The target was a SnoaL-like domain-containing protein from unclassified Alphaproteobacteria.

Target sequence: MASPRQASVPRMVKTINFGRGVMVSLPAQSDFLPQHQAICRRTSPRAKWRRGGLKFPCTFRTGETMSEANLVGGSARDREQILKLHADYIDANARFDWHKLEPIWSDAHEATFFNLNGHTYEGREHWFRLWKFYGQNVASSHWTPFDVGGVVGDDMAVVWCHRRTRRKWTGKAPPPEEIHYGGEEFITRSTMVFHKEKGDWRVVHAHFSQASSGERPGGV

Starting minibinder sequence: MTKEEREEQEEDAYENIREGTGERLTEKAFEGEMSWQDDNFEETLREVVNELVEEYKEDFGDEMDEEMEIKVKKRVVKMFVKQVLS

Here is the predicted structure of the unmutated complex.
């Protein structure tokens, strides 16, 4: 299901500063960040402890940046689990914590990942070699998802979104030709396909692309 | 403090310090202050972990004794070293 009202995503002119110790609250009128109460990954009152100078409190990095109302179908529990997995994926990229993601990827040999760099990765182990490469050569800022939607069925689900993304090549060697990460913000799009495996949701397929910045042919 | 309460506090500390460490390392890399491939990466990692543990203790020092502190630091350092070197 495609949103008939998908507008051209404006270039994000509001720079979210992830600088040292300076908290920059997101403007209340950010067009793509809903003001929903976020789901904190911790239920203890101490879960509000400042995460090492995070600019985003625990509540912001979960359901607050992703609209559960945009998921259609399934039980409330399944939708919550899917959104949590999606949020965990986003958060781990911003925190150099890809090991946290290990259990969310399907270990089925047919699992397939079409990465932003234009390459196809087949199987979880092949996919993890990419994550090791990124962990050695690339830094990512906190990504900000918007226009989050999806469909949840009994044993399959899909979530799509746009993401404001910043990445910087940090490797000592020159980057591969397909990598142009200079630290400037750009918009990416993701589609993540989930399969319920032995009672747990797992990502079995993902597809990432860079959004175009020009005026969309065919209008709004 | 009960054994269950100690285990909960240790896990809370581990998760908070792990998340903060990842964020600070990422900020440093993004700002050009370090690379994951630096010979001194583990030294930088340990400095960040130590800083965050001290900040955590400002709020939870009564609940975090020296044994727990050592365990949490070791767990976090080991996790990130494994991630970079594996």

All structures and binding outcomes described here were computed predictions rather than measurements.

## Mutant 1: T26N

T26N, in the binder's first helix, was predicted to improve binding. Threonine had hydrogen-bonded to the backbone of target A94. Asparagine kept that bond, added another to the backbone of target S140 and rested against target F96. Its amide can both donate and accept hydrogen bonds, which probably helped it link these stretches of backbone. This mutant became the running best.

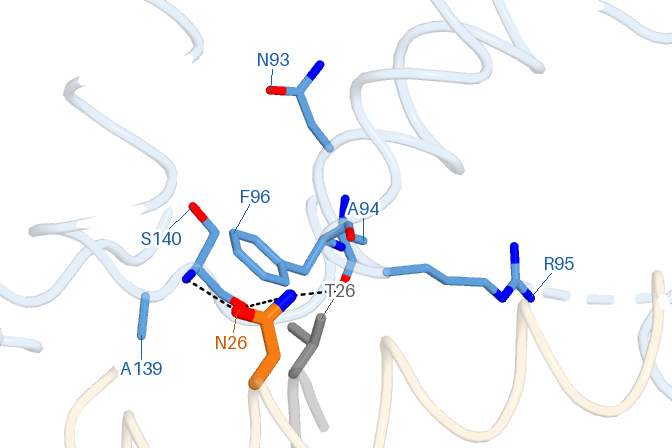
T26N near target A94, F96 and S140, with the old side chain in gray, the new one in orange and target residues in blue. The close-ups each come from a single predicted structure, whose polar contacts are dashed; a bond that most other predictions lack is treated as absent in the text.

## Mutant 2: W36Y

W36Y, in the loop after the binder's first helix, left predicted binding about the same. Tryptophan had lain against target F96, G135, Q136 and N137 and hydrogen-bonded to the backbone of V138. The smaller tyrosine retained only the Q136 contact. Losing so much at no clear cost suggested that tryptophan contributed less than its contacts implied. The running best was unchanged.

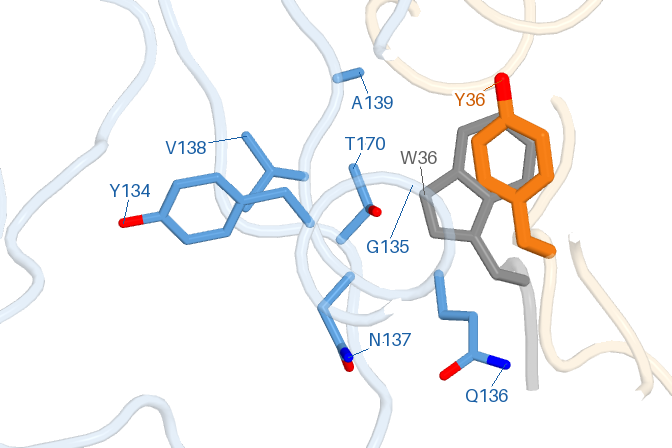
W36Y beside target G135, Q136, N137 and V138.

## Mutant 3: E55F

In the binder's second helix, E55F made no appreciable difference to predicted binding. Glutamate had already touched target W49, and phenylalanine touched both W49 and target R46. An aromatic ring can pair well with tryptophan or arginine, but the added contact brought no evident benefit, and the mutation was dropped.

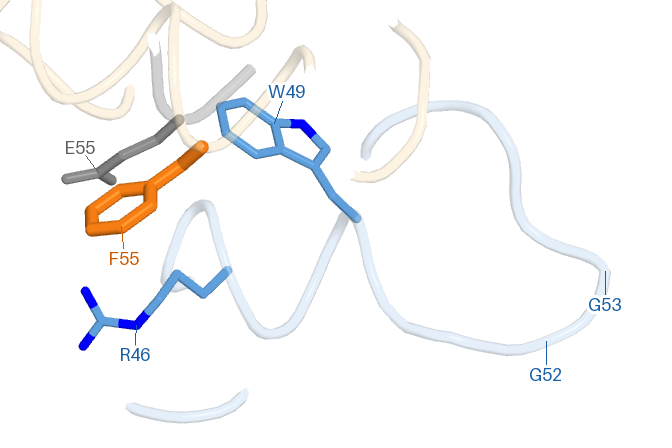
E55F with target R46 and W49.

## Mutant 4: E15I

Predicted binding stayed level with E15I, in the first helix. Neither glutamate nor isoleucine held a consistent contact with the target, so the new hydrophobic side chain apparently had nothing to bury against. As the binder shifted, its E55 gained a salt bridge to target K48 while its F30 lost touch with target S141. The mutation was not kept.

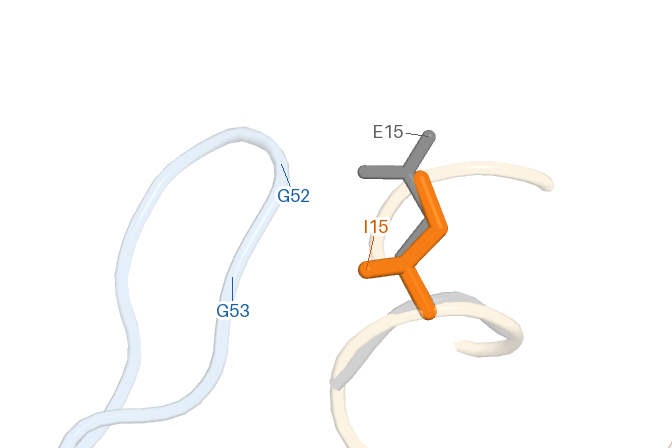
E15I near target G52 and G53, with the old binder laid onto the new pose.

## Mutant 5: E27K

E27K, also in the first helix, was predicted neither to improve nor to impair binding. Neither side chain engaged the target steadily, which probably explained why even a charge reversal mattered so little. The running best still carried only T26N.

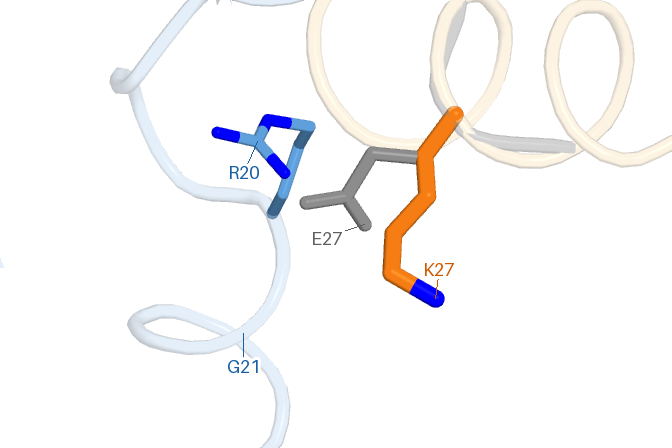
E27K near target R20 and G21, with the old binder overlaid on the new pose.

## Mutant 6: Q83F

In the binder's third helix, Q83F was predicted to improve binding. Glutamine had hydrogen-bonded to the backbone of target F96 and W98 and leaned on W98. Phenylalanine gave up those bonds and settled among target F96, W98, W131 and G135. This largely aromatic patch seemed to suit a hydrophobic ring better than an amide. In the adjusted pose, binder M79 also met target W98, and binder K82 formed a salt bridge with target E102. Q83F joined T26N in the running best.

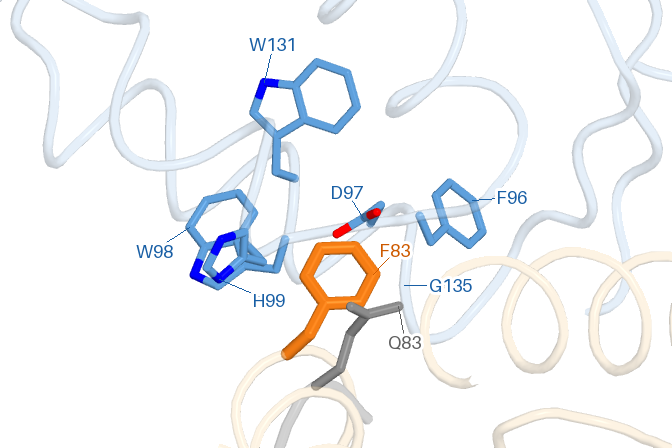
Q83F among target F96, W98, W131 and G135.

## Mutant 7: E23L

E23L, in the first helix, was predicted to impair binding severely. Glutamate had formed a salt bridge with target R95, whereas leucine touched target L54 instead. Binder N26 also lost its contact with target F96, and binder M79 its contact with target W98. Removing the charged partner of R95, together with these knock-on changes, probably outweighed the new hydrophobic contact. E23 was retained.

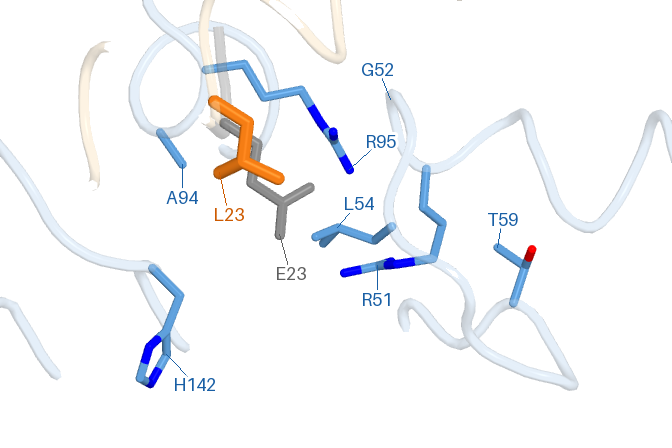
E23L near target L54, R95 and H142.

## Mutant 8: K82R

The third-helix mutation K82R was predicted to impair binding. Lysine had made a salt bridge with target E102, but arginine found no lasting partner. The lost bridge was a plausible cause: the two side chains share a charge but differ in reach and shape, so one cannot always replace the other. The running best kept K82.

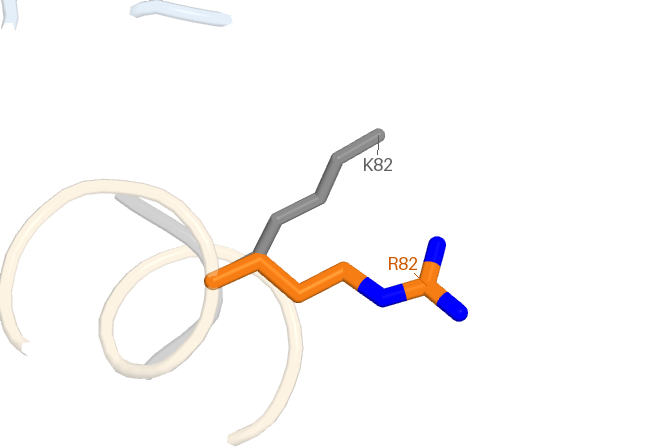
K82R, with the old binder laid onto the new pose and no target residue near enough to draw.

## Mutant 9: M79R

M79R, in the same helix, was predicted to impair binding greatly. Methionine had rested on target W98, while arginine lay against target H99 instead, and binder Y14 lost its own contact with H99. A flexible nonpolar side chain probably suited the edge of the aromatic patch better than a charged one. The mutation was discarded.

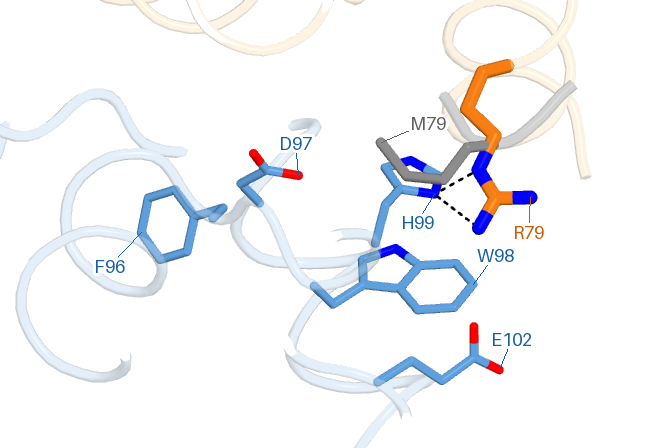
M79R beside target D97, W98 and H99.

## Mutant 10: R18H

Back in the first helix, R18H was predicted to impair binding by a wide margin. Arginine had lain along target D97 and H99 and formed a salt bridge with D97. Histidine, shorter and mostly uncharged, still touched D97 but offered a hydrogen bond in place of the bridge. The salt bridge from binder E23 to target R95 disappeared too, so weaker charge pairing was a likely explanation. R18 stayed.

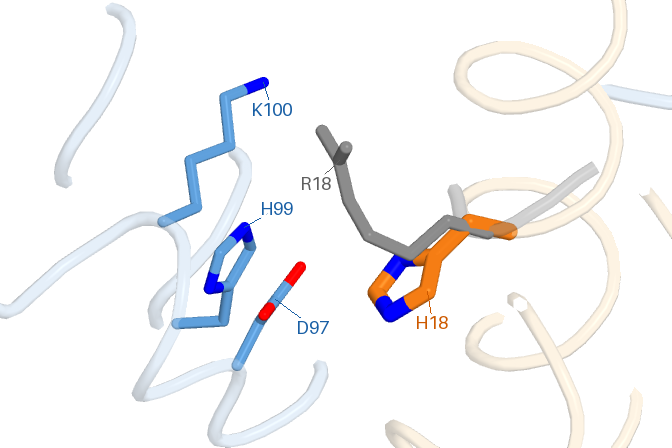
R18H with target D97, H99 and K100.

## Mutant 11: R18Y

At the same position, R18Y was predicted to impair binding sharply. Tyrosine touched both target D97 and H99, as arginine had, and hydrogen-bonded to D97. Yet the salt bridge was gone, as again was the one between binder E23 and target R95. Together, the two replacements suggested that contact and hydrogen bonding could not stand in for arginine's positive charge. The running best did not change.

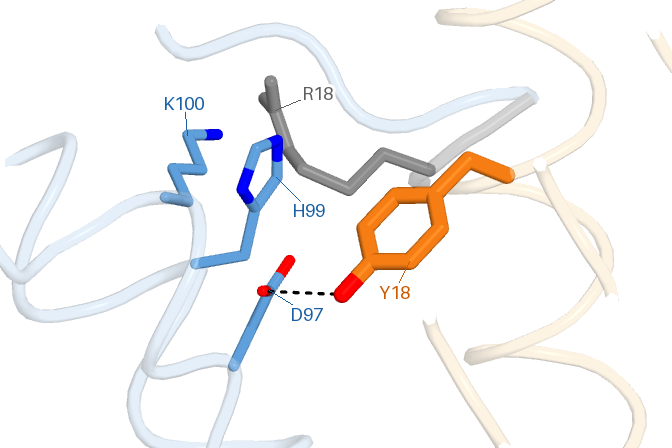
R18Y with target D97, H99 and K100.

## Mutant 12: M79Y

M79Y, in the third helix, was predicted to impair binding substantially. Tyrosine exchanged methionine's packing against target W98 for contact with H99 and hydrogen bonds to D97 and the backbone of W98 and H99. Meanwhile, binder Y14 came away from target H99, and binder R18 no longer lay against target D97. The rigid ring may have won its bonds at its neighbors' expense. It was not carried forward.

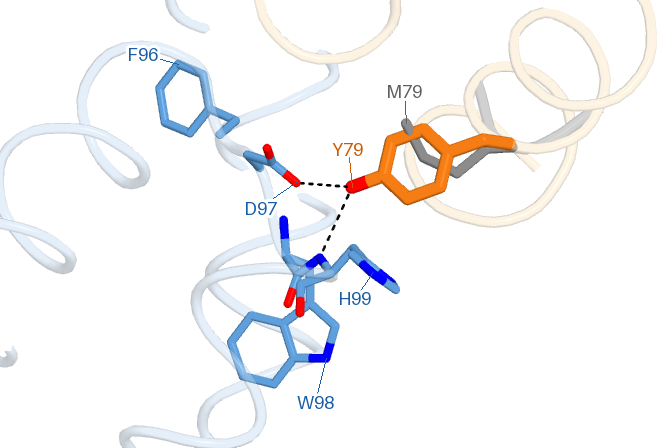
M79Y near target D97, W98 and H99, with the old binder superimposed on the new pose.

## Mutant 13: Y56A

In the second helix, Y56A was predicted to impair binding heavily. Both tyrosine and alanine touched target W49, but a methyl group offers a tryptophan far less surface than a ring does. Removing the ring may also have disturbed the binder's own packing, since contacts elsewhere, including binder Y14 with target H99, were lost. Y56 remained.

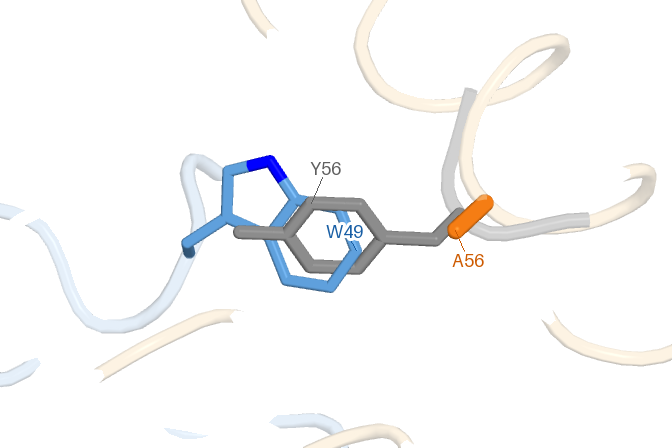
Y56A beside target W49, with the old binder laid onto the new pose.

## Mutant 14: W36R

The loop mutation W36R was predicted to improve binding. Tryptophan had pressed against target F96, G135 and Q136 and hydrogen-bonded to the backbone of V138, whereas arginine only grazed those residues. In the shifted pose, binder F83 reached target K132 and binder N26 regained a bond to the backbone of target A94. However, the salt bridges from binder E23 and K82 to target R95 and E102, respectively, were lost. The contacts did not clearly explain the gain. W36R joined T26N and Q83F in the running best.

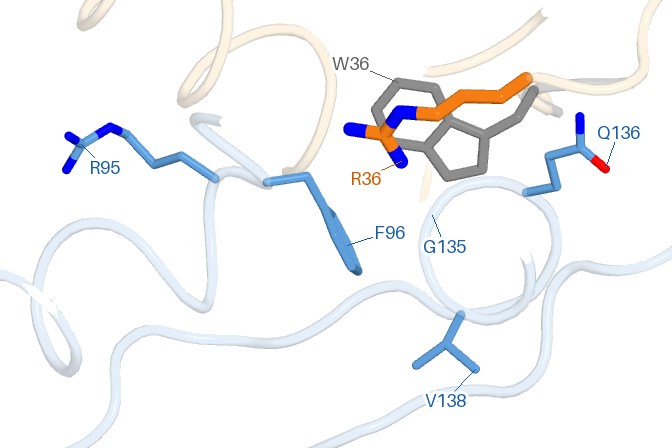
W36R near target F96, G135, Q136 and V138, with the old binder overlaid on the new pose.

## Mutant 15: F80Q

F80Q, in the third helix, was predicted to impair binding. Phenylalanine had only brushed target R95 and F96, and glutamine made no persistent contact. So small a change at the interface hardly accounted for the result, though the ring may have helped hold the binder's helices together. F80 was kept.

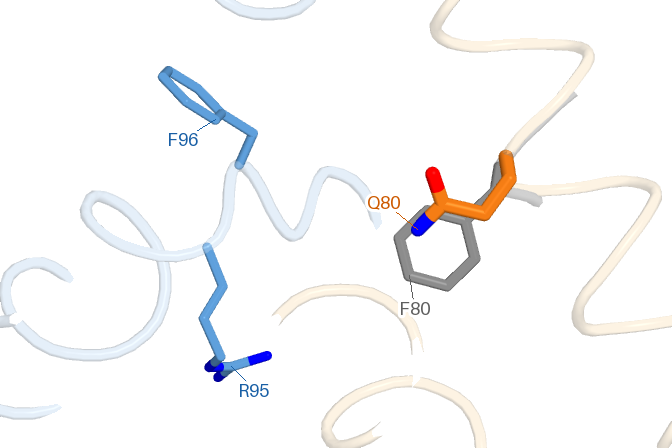
F80Q near target R95 and F96.

## Mutant 16: N26I

N26I, in the first helix, was predicted to improve binding. Asparagine's hydrogen bonds to the backbone of target A94 and S140 gave way to isoleucine's packing against A94 and R95. Nearby, binder E23 recovered its salt bridge with target R95 and gained both contact and a hydrogen bond with target H142. Backbone bonds at position 26 thus appeared dispensable, and the benefit may have come from nonpolar packing and a better-placed E23. Isoleucine replaced asparagine in the running best.

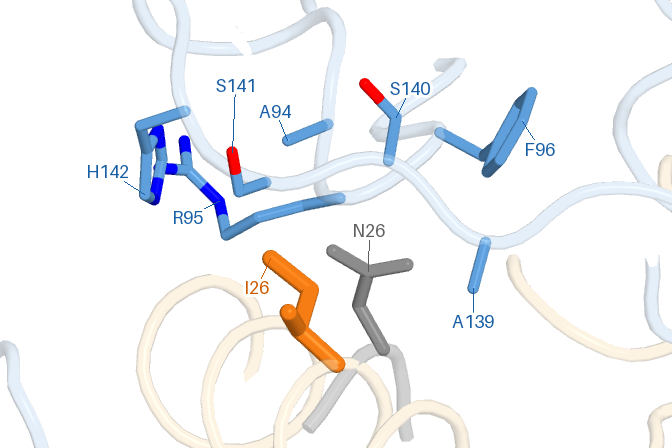
N26I among target A94, R95, S140 and H142.

## Mutant 17: M79Y

Made this time alongside R36 and I26 in the binder, M79Y was predicted to impair binding severely. Methionine had touched target D97 and W98. Tyrosine touched and hydrogen-bonded to D97 but left W98, and binder R18 lost its salt bridge with D97, perhaps crowded out by the ring. Every replacement at position 79 had given up packing against target W98 and separated binder Y14 from target H99. Methionine stayed.

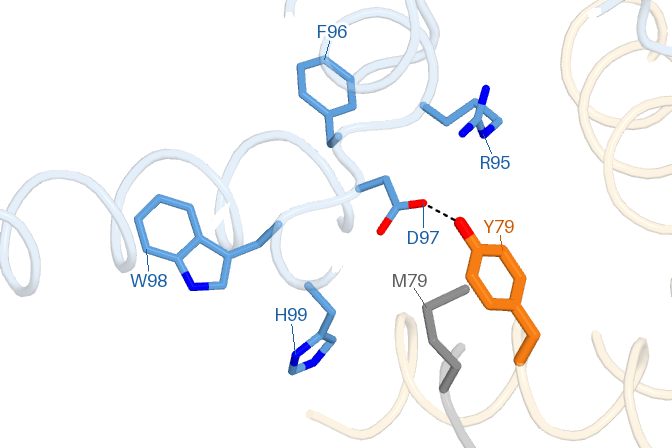
M79Y beside target D97, W98 and H99.

## Mutant 18: S35N

With S35N, in the binder's loop, predicted binding was essentially unchanged. Serine and asparagine each hydrogen-bonded to the backbone of target T170, so either small polar residue seemed able to fill the role. The mutation was not adopted.

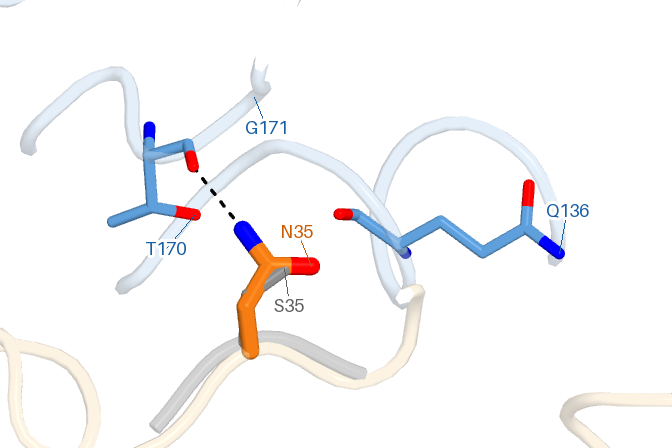
S35N near target Q136, T170 and G171, with the old binder laid onto the new pose.

## The resulting design

The overall best was mutant 16, which differed from the start by T26I, W36R and Q83F. It was predicted to bind far better than the starting design, and its interface was modelled with confidence.

Final sequence: MTKEEREEQEEDAYENIREGTGERLIEKAFEGEMSRQDDNFEETLREVVNELVEEYKEDFGDEMDEEMEIKVKKRVVKMFVKFVLS

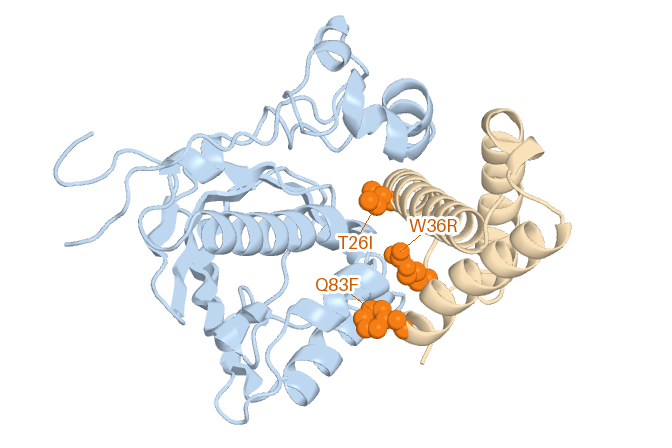
The whole final complex, with the target in pale blue, the binder in pale orange and the side chains of binder I26, R36 and F83 as orange spheres.

## What the predictions favored

The predictions favored a binder that met the target's A94 to H99 stretch with both charge pairing and nonpolar packing. In the binder's first helix, that meant arginine at 18 for target D97, glutamate at 23 for target R95 and H142, and isoleucine at 26 against target A94 and R95. In the third helix, it meant flexible methionine at 79 beside target W98 and an aromatic ring at 83 among target F96, W98 and W131. Binder Y56, against target W49, and F80, despite its slight contact, were also preferred to the nonaromatic replacements tried.

Binder F30, against target A139 to S141, R166 and K168, and binder Q37, hydrogen-bonded to target N137 and K172, extended the modelled interface but were never varied. Position 35 accepted either small polar residue, and position 36 favored arginine over tryptophan for unclear reasons.

The predictions argued against removing the charge at binder positions 18 or 23, putting a charged or bulky polar residue at 79, and exchanging lysine for arginine at 82 while it paired with target E102. Mutations at binder positions 15 and 27, which lacked steady contacts, achieved nothing evident. Extra hydrogen bonds were a poor guide alone, since the effect of a mutation on its neighbors' contacts often seemed to matter as much as the contacts it made itself.